# Nanobody design against a DUF4258 domain protein

The nanobody covered a surface where a helix of the target lies beside a set of strands, presenting hydrophobic side chains bordered by lysines. The target was a DUF4258 domain-containing protein from a Candidatus Woesearchaeota archaeon, possibly a single domain of it. All structures and binding effects described here were computed, not measured.

Target sequence: MKFSNIIIEDKIKEKILTKHRVEAEEIKRVLLSNPLVLRAKYERYMAIGKDEIYLTIIFESKKDITSIITAYHSSEAQIKLYKKKKF

Starting nanobody: QVQLQESGGGLVQPGGSLRLSCAASGLTDDIYVMGWFRQAPGKEREFVAMINIVFRTTDYADSVKGRFTISRDNGKNTVYLQMDSLKPEDTAVYYCAASSNVELTEYEPSNFKSWGQGTQVTVSS

Computed backbone of the complex, before any changes:
């Protein structure tokens, strides 16, 4: 999946940094790193990927716009799935 | 090869509570969805609840929403079904089920490859 026009609203950026200690630039780097992308319910997606650490990113994708909903450090189950699918 | 073992079934009065447990063992690394089904005599096996450990989501049949709660023990492959406000209509054999399909969206019995042997729940009127 290609990621273009990545949008992280200021309120969401602040929440992610404060609550999960993840910076917006880390989110962008992981999305551009060819992450594992899973389709969730209700037109939402989960990206799992690694830049320096493993991040999980929840987003919506409409009309080539990627809108970030949240991001956090990946769980053990998410990392194991990433390694299985990317190896 | 995954083995699922249910426990916690029994006899309870209407309005009572029970907690079911399902422990998974064997080759559990590919289990991403665990859930509960039930089957009353003469009826088809029906979906009750599920938990997805990758998406970290839960889902419930309409008939049990607000009364039943599915949960998972962190670091263990054990799933629980807390059943509150039990009704005679909840009487059934309850089965634990598991799936390796992380993107599973339809909870038909045919979409689950691993099953427990079932535990009886009886709610006396």
């Amino acid at each position: 999946m290609k990621f273009s026009n990545i949008i992280i609203e200021d309120k969401i950026k602040e929440k992610i940094l404060t609550k999960h200690r993840v910076e917006a630039e880390e989110i962008k780097r992981v999305l551009l790193s060819n992450p594992l992308v899973l389709r969730a319910k209700y037109e939402r997606y989960m990206a799992i990927g690694k830049d320096e650490i493993y991040l999980t990113i929840i987003f919506e994708s409409k009309k080539d716009i990627t809108s970030i909903i949240t991001a956090y450090h990946s769980s053990e189950a998410q990392i194991k799935l990433y390694k299985k699918k990317k190896f | 090869q995954v083995q699922l073992q249910e426990s916690g079934g029994g006899l309870v009065q209407p309005g009572g509570s029970l907690r079911l447990s399902c422990a998974a063992s064997g080759l559990t690394d590919d289990i991403y969805v665990m859930g509960w089904f039930r089957q009353a005599p003469g009826k088809e096996r029906e979906f009750v609840a599920m938990i997805n450990i990758v998406f970290r989501t839960t889902d419930y049949a309409d008939s049990v929403k607000g009364r039943f709660t599915i949960s998972r023990d962190n670091g263990k492959n054990t799933v629980y079904l807390q059943m509150d406000s039990l009704k005679p209509e909840d009487t059934a054999v309850y089965y634990c089920a598991a799936s390796s399909n992380v993107e599973l969206t339809e909870y038909e019995p045919s979409n689950f490859k691993s099953w427990g042997q079932g535990t009886q729940v009886t709610v006396s009127s």

Residues are numbered sequentially along each chain, not by an antibody scheme. At the start, the binder's CDR1 lay against the target helix at Leu81 and Lys84. CDR2 spanned the helix and the strand residues Leu38, Ala40, Lys41 and Met46, while CDR3 met the target's Leu38, Arg39, Lys41 and Leu81. Each round mutated the running best and was compared with it.

## Round 1: Y32H

Y32H in CDR1 gave a poorer predicted binder. The binder's Tyr32 had packed against target Leu81, which the smaller, more polar histidine only grazed. Binder Ile53, Val102 and Tyr107 also lost contacts, suggesting that the tyrosine helped seat the other loops.

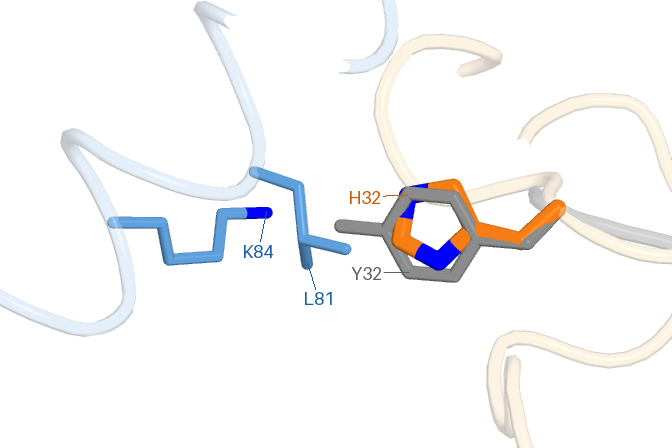
Y32H beside target Leu81 and Lys84, with the old side chain gray, the new one orange and target residues blue. The close-ups each come from a single predicted structure, whose polar contacts are dashed; only those that persist from model to model count as bonds in the text.

## Round 2: F55M

With F55M in CDR2, predicted affinity increased. Methionine lay against the same target residues as phenylalanine: Leu38, Ala40 and Met46. The unchanged contacts did not explain the gain, though a flexible chain may have fitted this hydrophobic patch more comfortably than a rigid ring. This design became the running best.

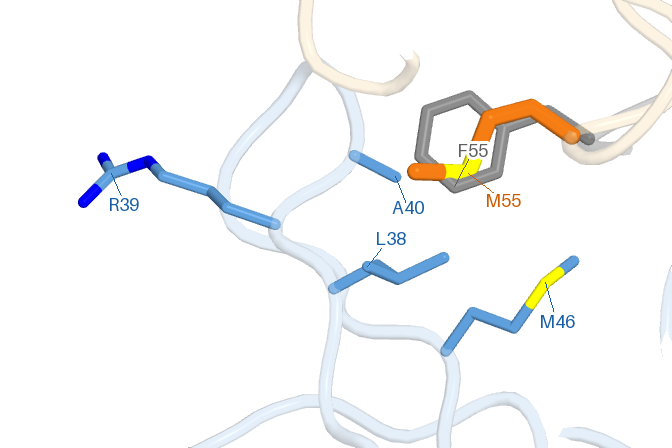
F55M with target Leu38, Arg39, Ala40 and Met46.

## Round 3: D29S, D30R, D59Y

Together, D29S, D30R and D59Y came out far behind in the prediction. In the running best, these binder aspartates formed salt bridges with target Lys80, Lys84 and Lys41, respectively. The variant could not be placed reliably on the target. Removing three negative charges and adding a positive one probably suited the lysines badly, but no single mutation could be blamed.

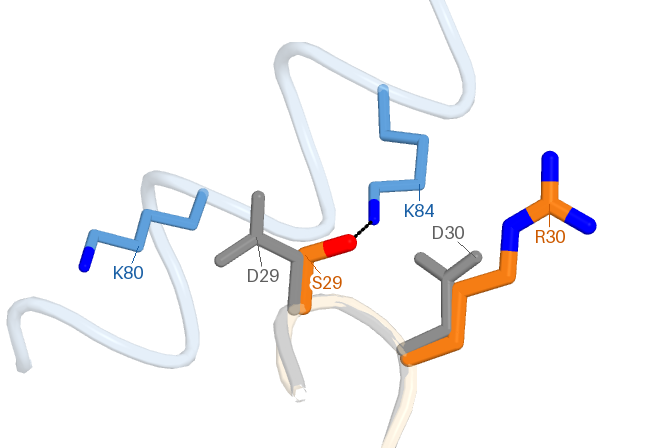
D29S and D30R near target Lys80 and Lys84.

## Round 4: I53F

Predicted affinity decreased with I53F in CDR2. The binder's Ile53 only brushed target Ala77, and the larger phenylalanine did no more. The added bulk bought no packing, but the contacts left the decline unexplained.

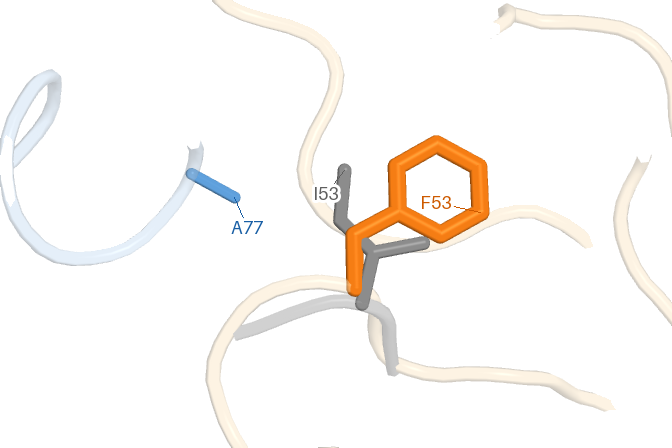
I53F beside target Ala77.

## Round 5: D30H, D59E, E103T

The combination of D30H, D59E and E103T was a much poorer predicted binder. Binder His30 replaced the salt bridge to target Lys84 with a hydrogen bond and packing, while Glu59 kept the bridge to target Lys41.

In CDR3, Glu103 had rested on target Leu38 and Arg39 and hydrogen-bonded to the Arg39 backbone; the shorter threonine hardly reached Arg39. Binder Tyr107 also lost its hydrogen bond to target Lys41. Any of these losses could have contributed.

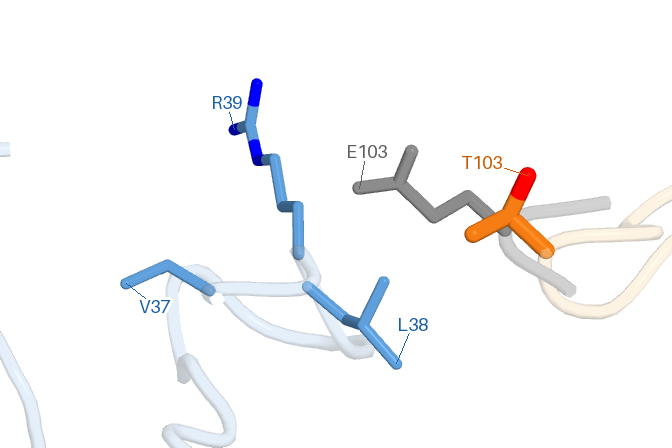
E103T beside target Val37, Leu38 and Arg39.

## Round 6: D29E

D29E in CDR1 left predicted affinity about the same. The binder's aspartate had packed against target Lys80 and formed a salt bridge with it, whereas glutamate made no lasting contact. That particular bridge therefore seemed dispensable, at least while the charge remained. The running best kept Asp29.

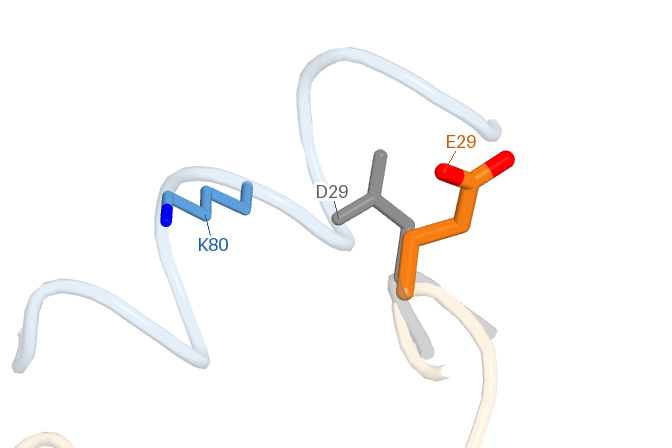
D29E near target Lys80.

## Round 7: I53D

I53D came out roughly level in the prediction. Like isoleucine, the binder's new aspartate made only glancing contact with target Ala77. Tolerating a charge but not phenylalanine suggested a peripheral position where size mattered more than polarity. Ile53 stayed.

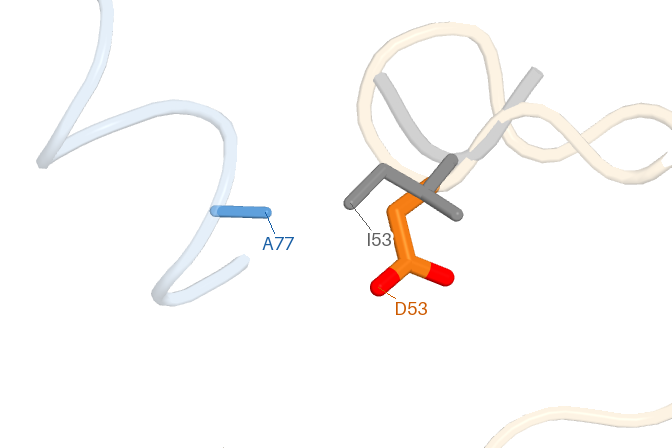
I53D beside target Ala77.

## Round 8: M55N

Predicted affinity decreased sharply with M55N. The binder's Met55 had covered target Leu38, Ala40 and Met46, and with asparagine no dependable binding pose emerged. A short, polar amide probably could not replace the hydrophobic contact that both methionine and phenylalanine had supplied.

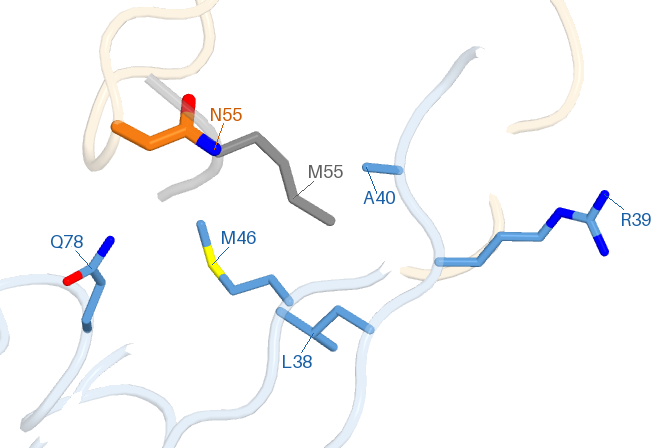
M55N, laid onto the earlier design's pose, with target Leu38, Ala40 and Met46.

## Round 9: V54L

V54L in CDR2 made a far poorer predicted binder. The binder's Val54 had packed on target Leu81 and made a backbone hydrogen bond to target Gln78. Leucine touched more of the helix, at Ala77, Gln78 and Leu81, but that hydrogen bond disappeared, as did the one from binder Tyr107 to target Lys41. Leucine branches farther from the backbone than valine, and its shape may have displaced the loop.

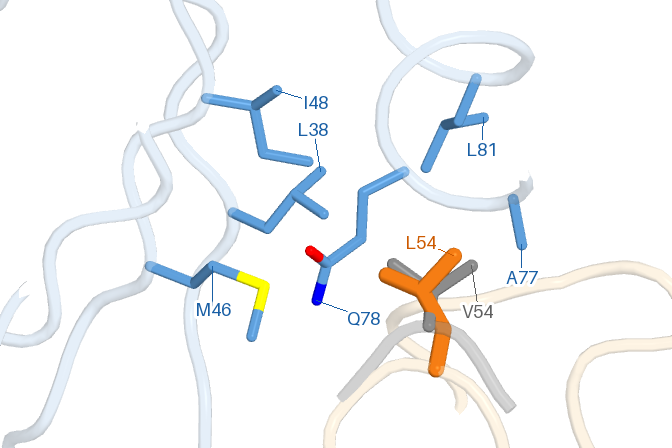
V54L among target Leu38, Met46, Ile48, Ala77, Gln78 and Leu81.

## Round 10: D30A, E103L, Y107F

D30A, E103L and Y107F together fell far behind in the prediction. Binder Ala30 scarcely touched target Lys84, where aspartate had formed a salt bridge. Leu103 still packed on target Leu38 but lost the packing and backbone hydrogen bond at Arg39. Phe107, lacking tyrosine's hydroxyl, no longer held target Lys41. Each mutation removed a polar interaction, so their separate costs remained unknown.

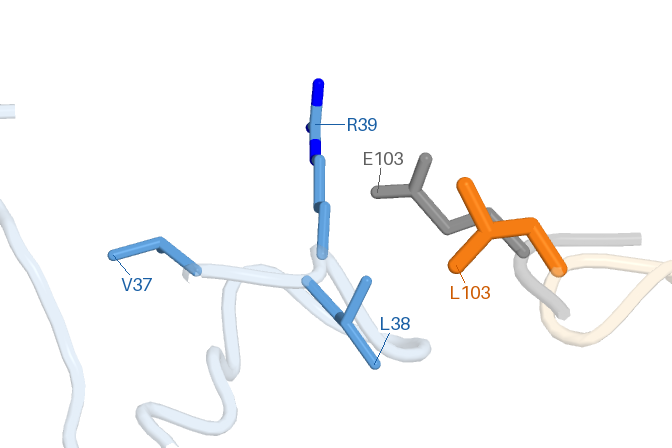
E103L beside target Val37, Leu38 and Arg39.

## Round 11: R56N, V102T, E103D

With R56N, V102T and E103D, predicted affinity decreased greatly. The binder's Arg56 had lain against target Tyr72, Val102 against Leu38 and Leu81, and Glu103 along Leu38 and Arg39. The variant's position on the target was uncertain. Threonine's hydroxyl may have suited the leucines poorly, and aspartate may have been too short to reach the Arg39 backbone, but neither was tested alone.

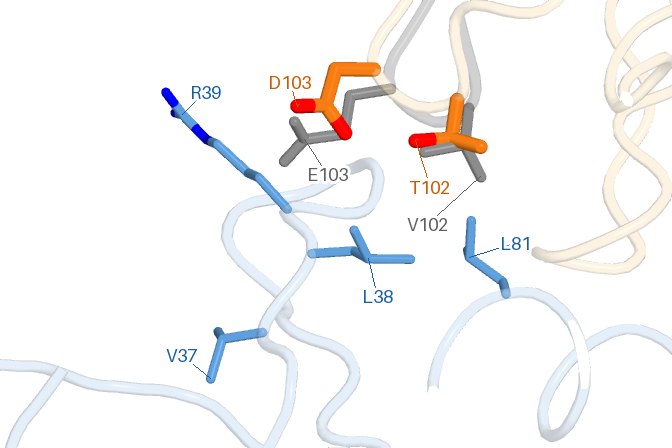
E103D and V102T with target Val37, Leu38, Arg39 and Leu81.

## Round 12: D29L

D29L was a poorer predicted binder. Leucine gave up the binder's salt bridge and packing with target Lys80 and found no stable replacement. Glutamate had lost the same contacts without penalty, so negative charge near the target's lysines may have mattered more than the direct pairing.

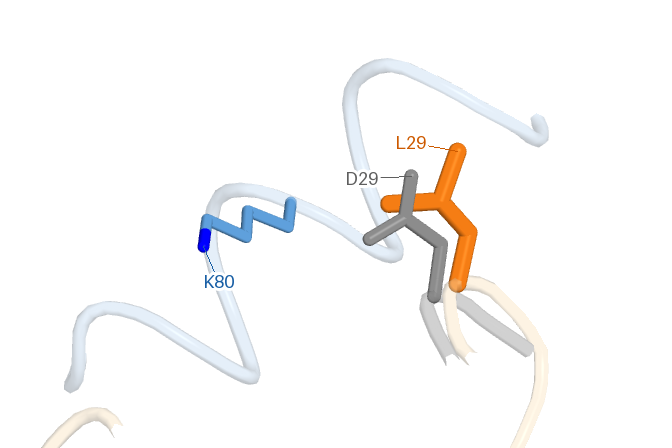
D29L near target Lys80.

## Round 13: Y32L

Y32L came out behind in the prediction. Although hydrophobic, the binder's leucine barely reached target Leu81, against which tyrosine had packed. Binder Arg56 also lost contact with target Tyr72. As with histidine, a smaller side chain seemed to fill this site less well.

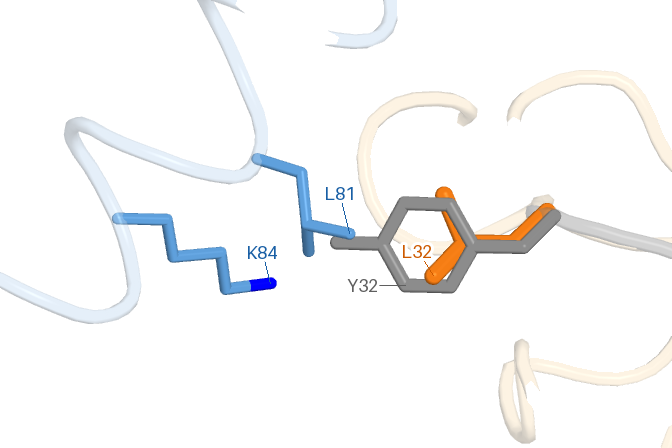
Y32L beside target Leu81 and Lys84.

## Round 14: Y32L, V54K, Y107I

Combining Y32L, V54K and Y107I produced a much poorer predicted binder. The binder's Tyr32 and Val54 had both packed on target Leu81, with Val54 also bonded through the backbone to Gln78 and Tyr107 hydrogen-bonded to Lys41. No trustworthy pose was found for the variant. Y32L had been unfavorable alone; a lysine in hydrophobic surroundings and the missing hydroxyl at position 107 plausibly added to the cost.

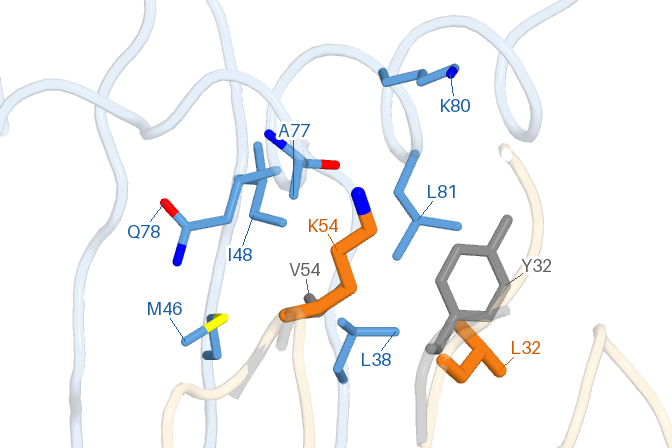
V54K and Y32L, laid onto the earlier design's pose, with target Leu38, Met46, Ile48, Gln78 and Leu81.

## Round 15: Y32M

Predicted affinity decreased with Y32M. Methionine preserved the binder's packing on target Leu81, although binder Arg56 lost contact with target Tyr72. Touching Leu81 was apparently not enough. With histidine, leucine and methionine all behind, tyrosine's broad ring or its hydroxyl may have helped position the loops.

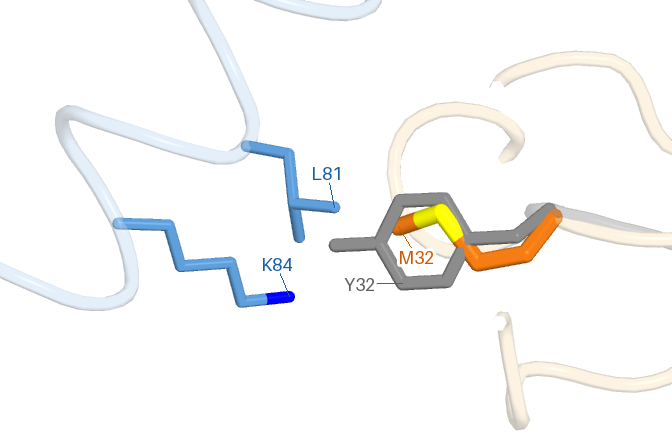
Y32M beside target Leu81 and Lys84.

## Round 16: V54I

V54I came out ahead in the prediction. The binder's isoleucine extended valine's packing from target Leu81 to Ala77 and Gln78, while retaining the backbone hydrogen bond to Gln78. Leucine had reached the same residues but lost that bond. Isoleucine shares valine's beta branch, which probably preserved the loop's shape while adding one carbon. It joined Met55 in the running best.

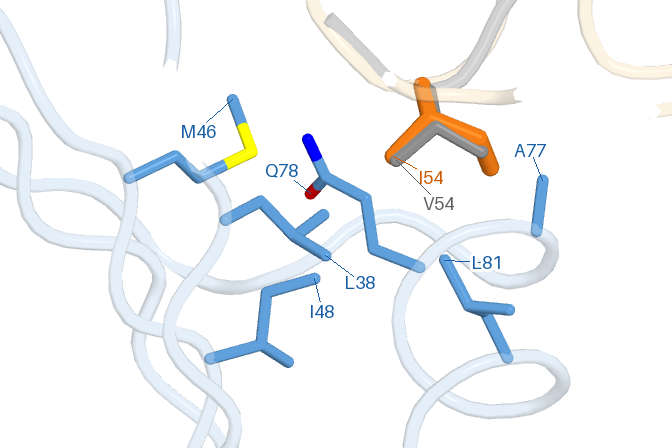
V54I among target Leu38, Met46, Ile48, Ala77, Gln78 and Leu81.

## Round 17: R56E, T57S, E108R

R56E, T57S and E108R together gave a better predicted binder. In CDR2, Glu56 hydrogen-bonded to target Tyr72, where arginine had only packed. Binder positions 57 and 108 had no persistent target contact before or after, and binder Thr105 lost its packing on target Lys41. The new hydrogen bond was a plausible source of the gain, though no variant isolated it. All three mutations were carried forward.

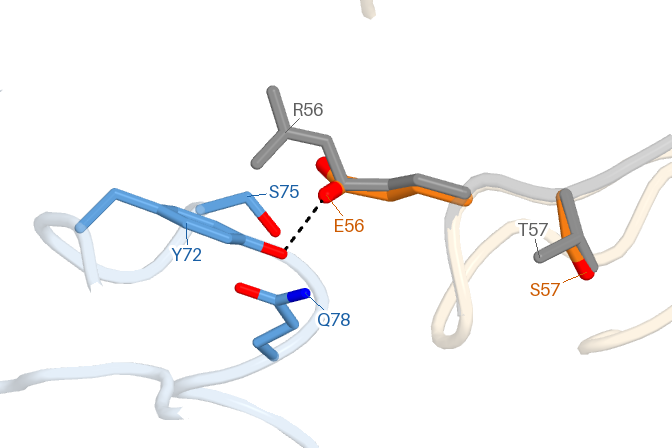
R56E and T57S near target Tyr72, Ser75 and Gln78.

## The final design

The overall best came from round 17 and carried V54I, F55M, R56E, T57S and E108R. It was a far better predicted binder than the starting nanobody, with a confidently modelled interface.

Final nanobody: QVQLQESGGGLVQPGGSLRLSCAASGLTDDIYVMGWFRQAPGKEREFVAMINIIMESTDYADSVKGRFTISRDNGKNTVYLQMDSLKPEDTAVYYCAASSNVELTEYRPSNFKSWGQGTQVTVSS

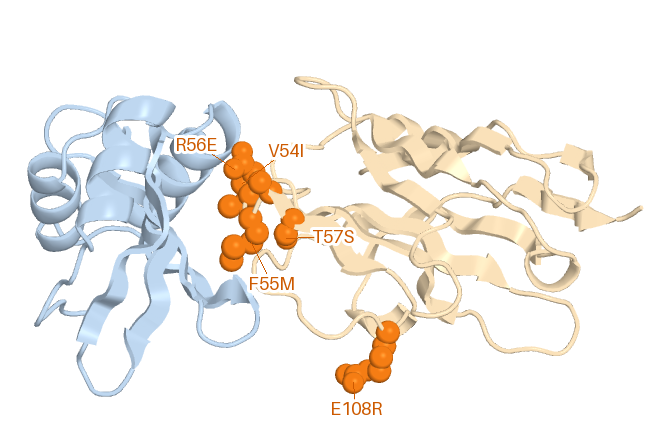
The final complex, with the target pale blue, the binder pale orange and side chains that differ from the start as orange spheres.

## What the target wants from a binder

The predictions favored a closely fitted hydrophobic center. At binder position 54, that meant a beta-branched residue, preferably isoleucine, against the target helix with the backbone bond to Gln78 intact. At position 55, methionine did best over target Leu38, Ala40 and Met46. Binder Tyr32 on target Leu81 outperformed every replacement tried, and Val102 added packing on target Leu38.

Around this center, the predictions favored acidic and hydrogen-bonding side chains. Binder Asp29, Asp30 and Asp59 faced target Lys80, Lys84 and Lys41, with glutamate also tolerated at position 29. Binder Glu103 bonded to the target's Arg39 backbone, Tyr107 to Lys41 and Glu56 to Tyr72. Except at position 29, the evidence for these polar residues came from combined mutations.

The changes to avoid, according to the predictions, were asparagine at binder position 55, leucine at 54, phenylalanine at 53, smaller side chains at 32, and removal of the negative charges facing the target's lysines.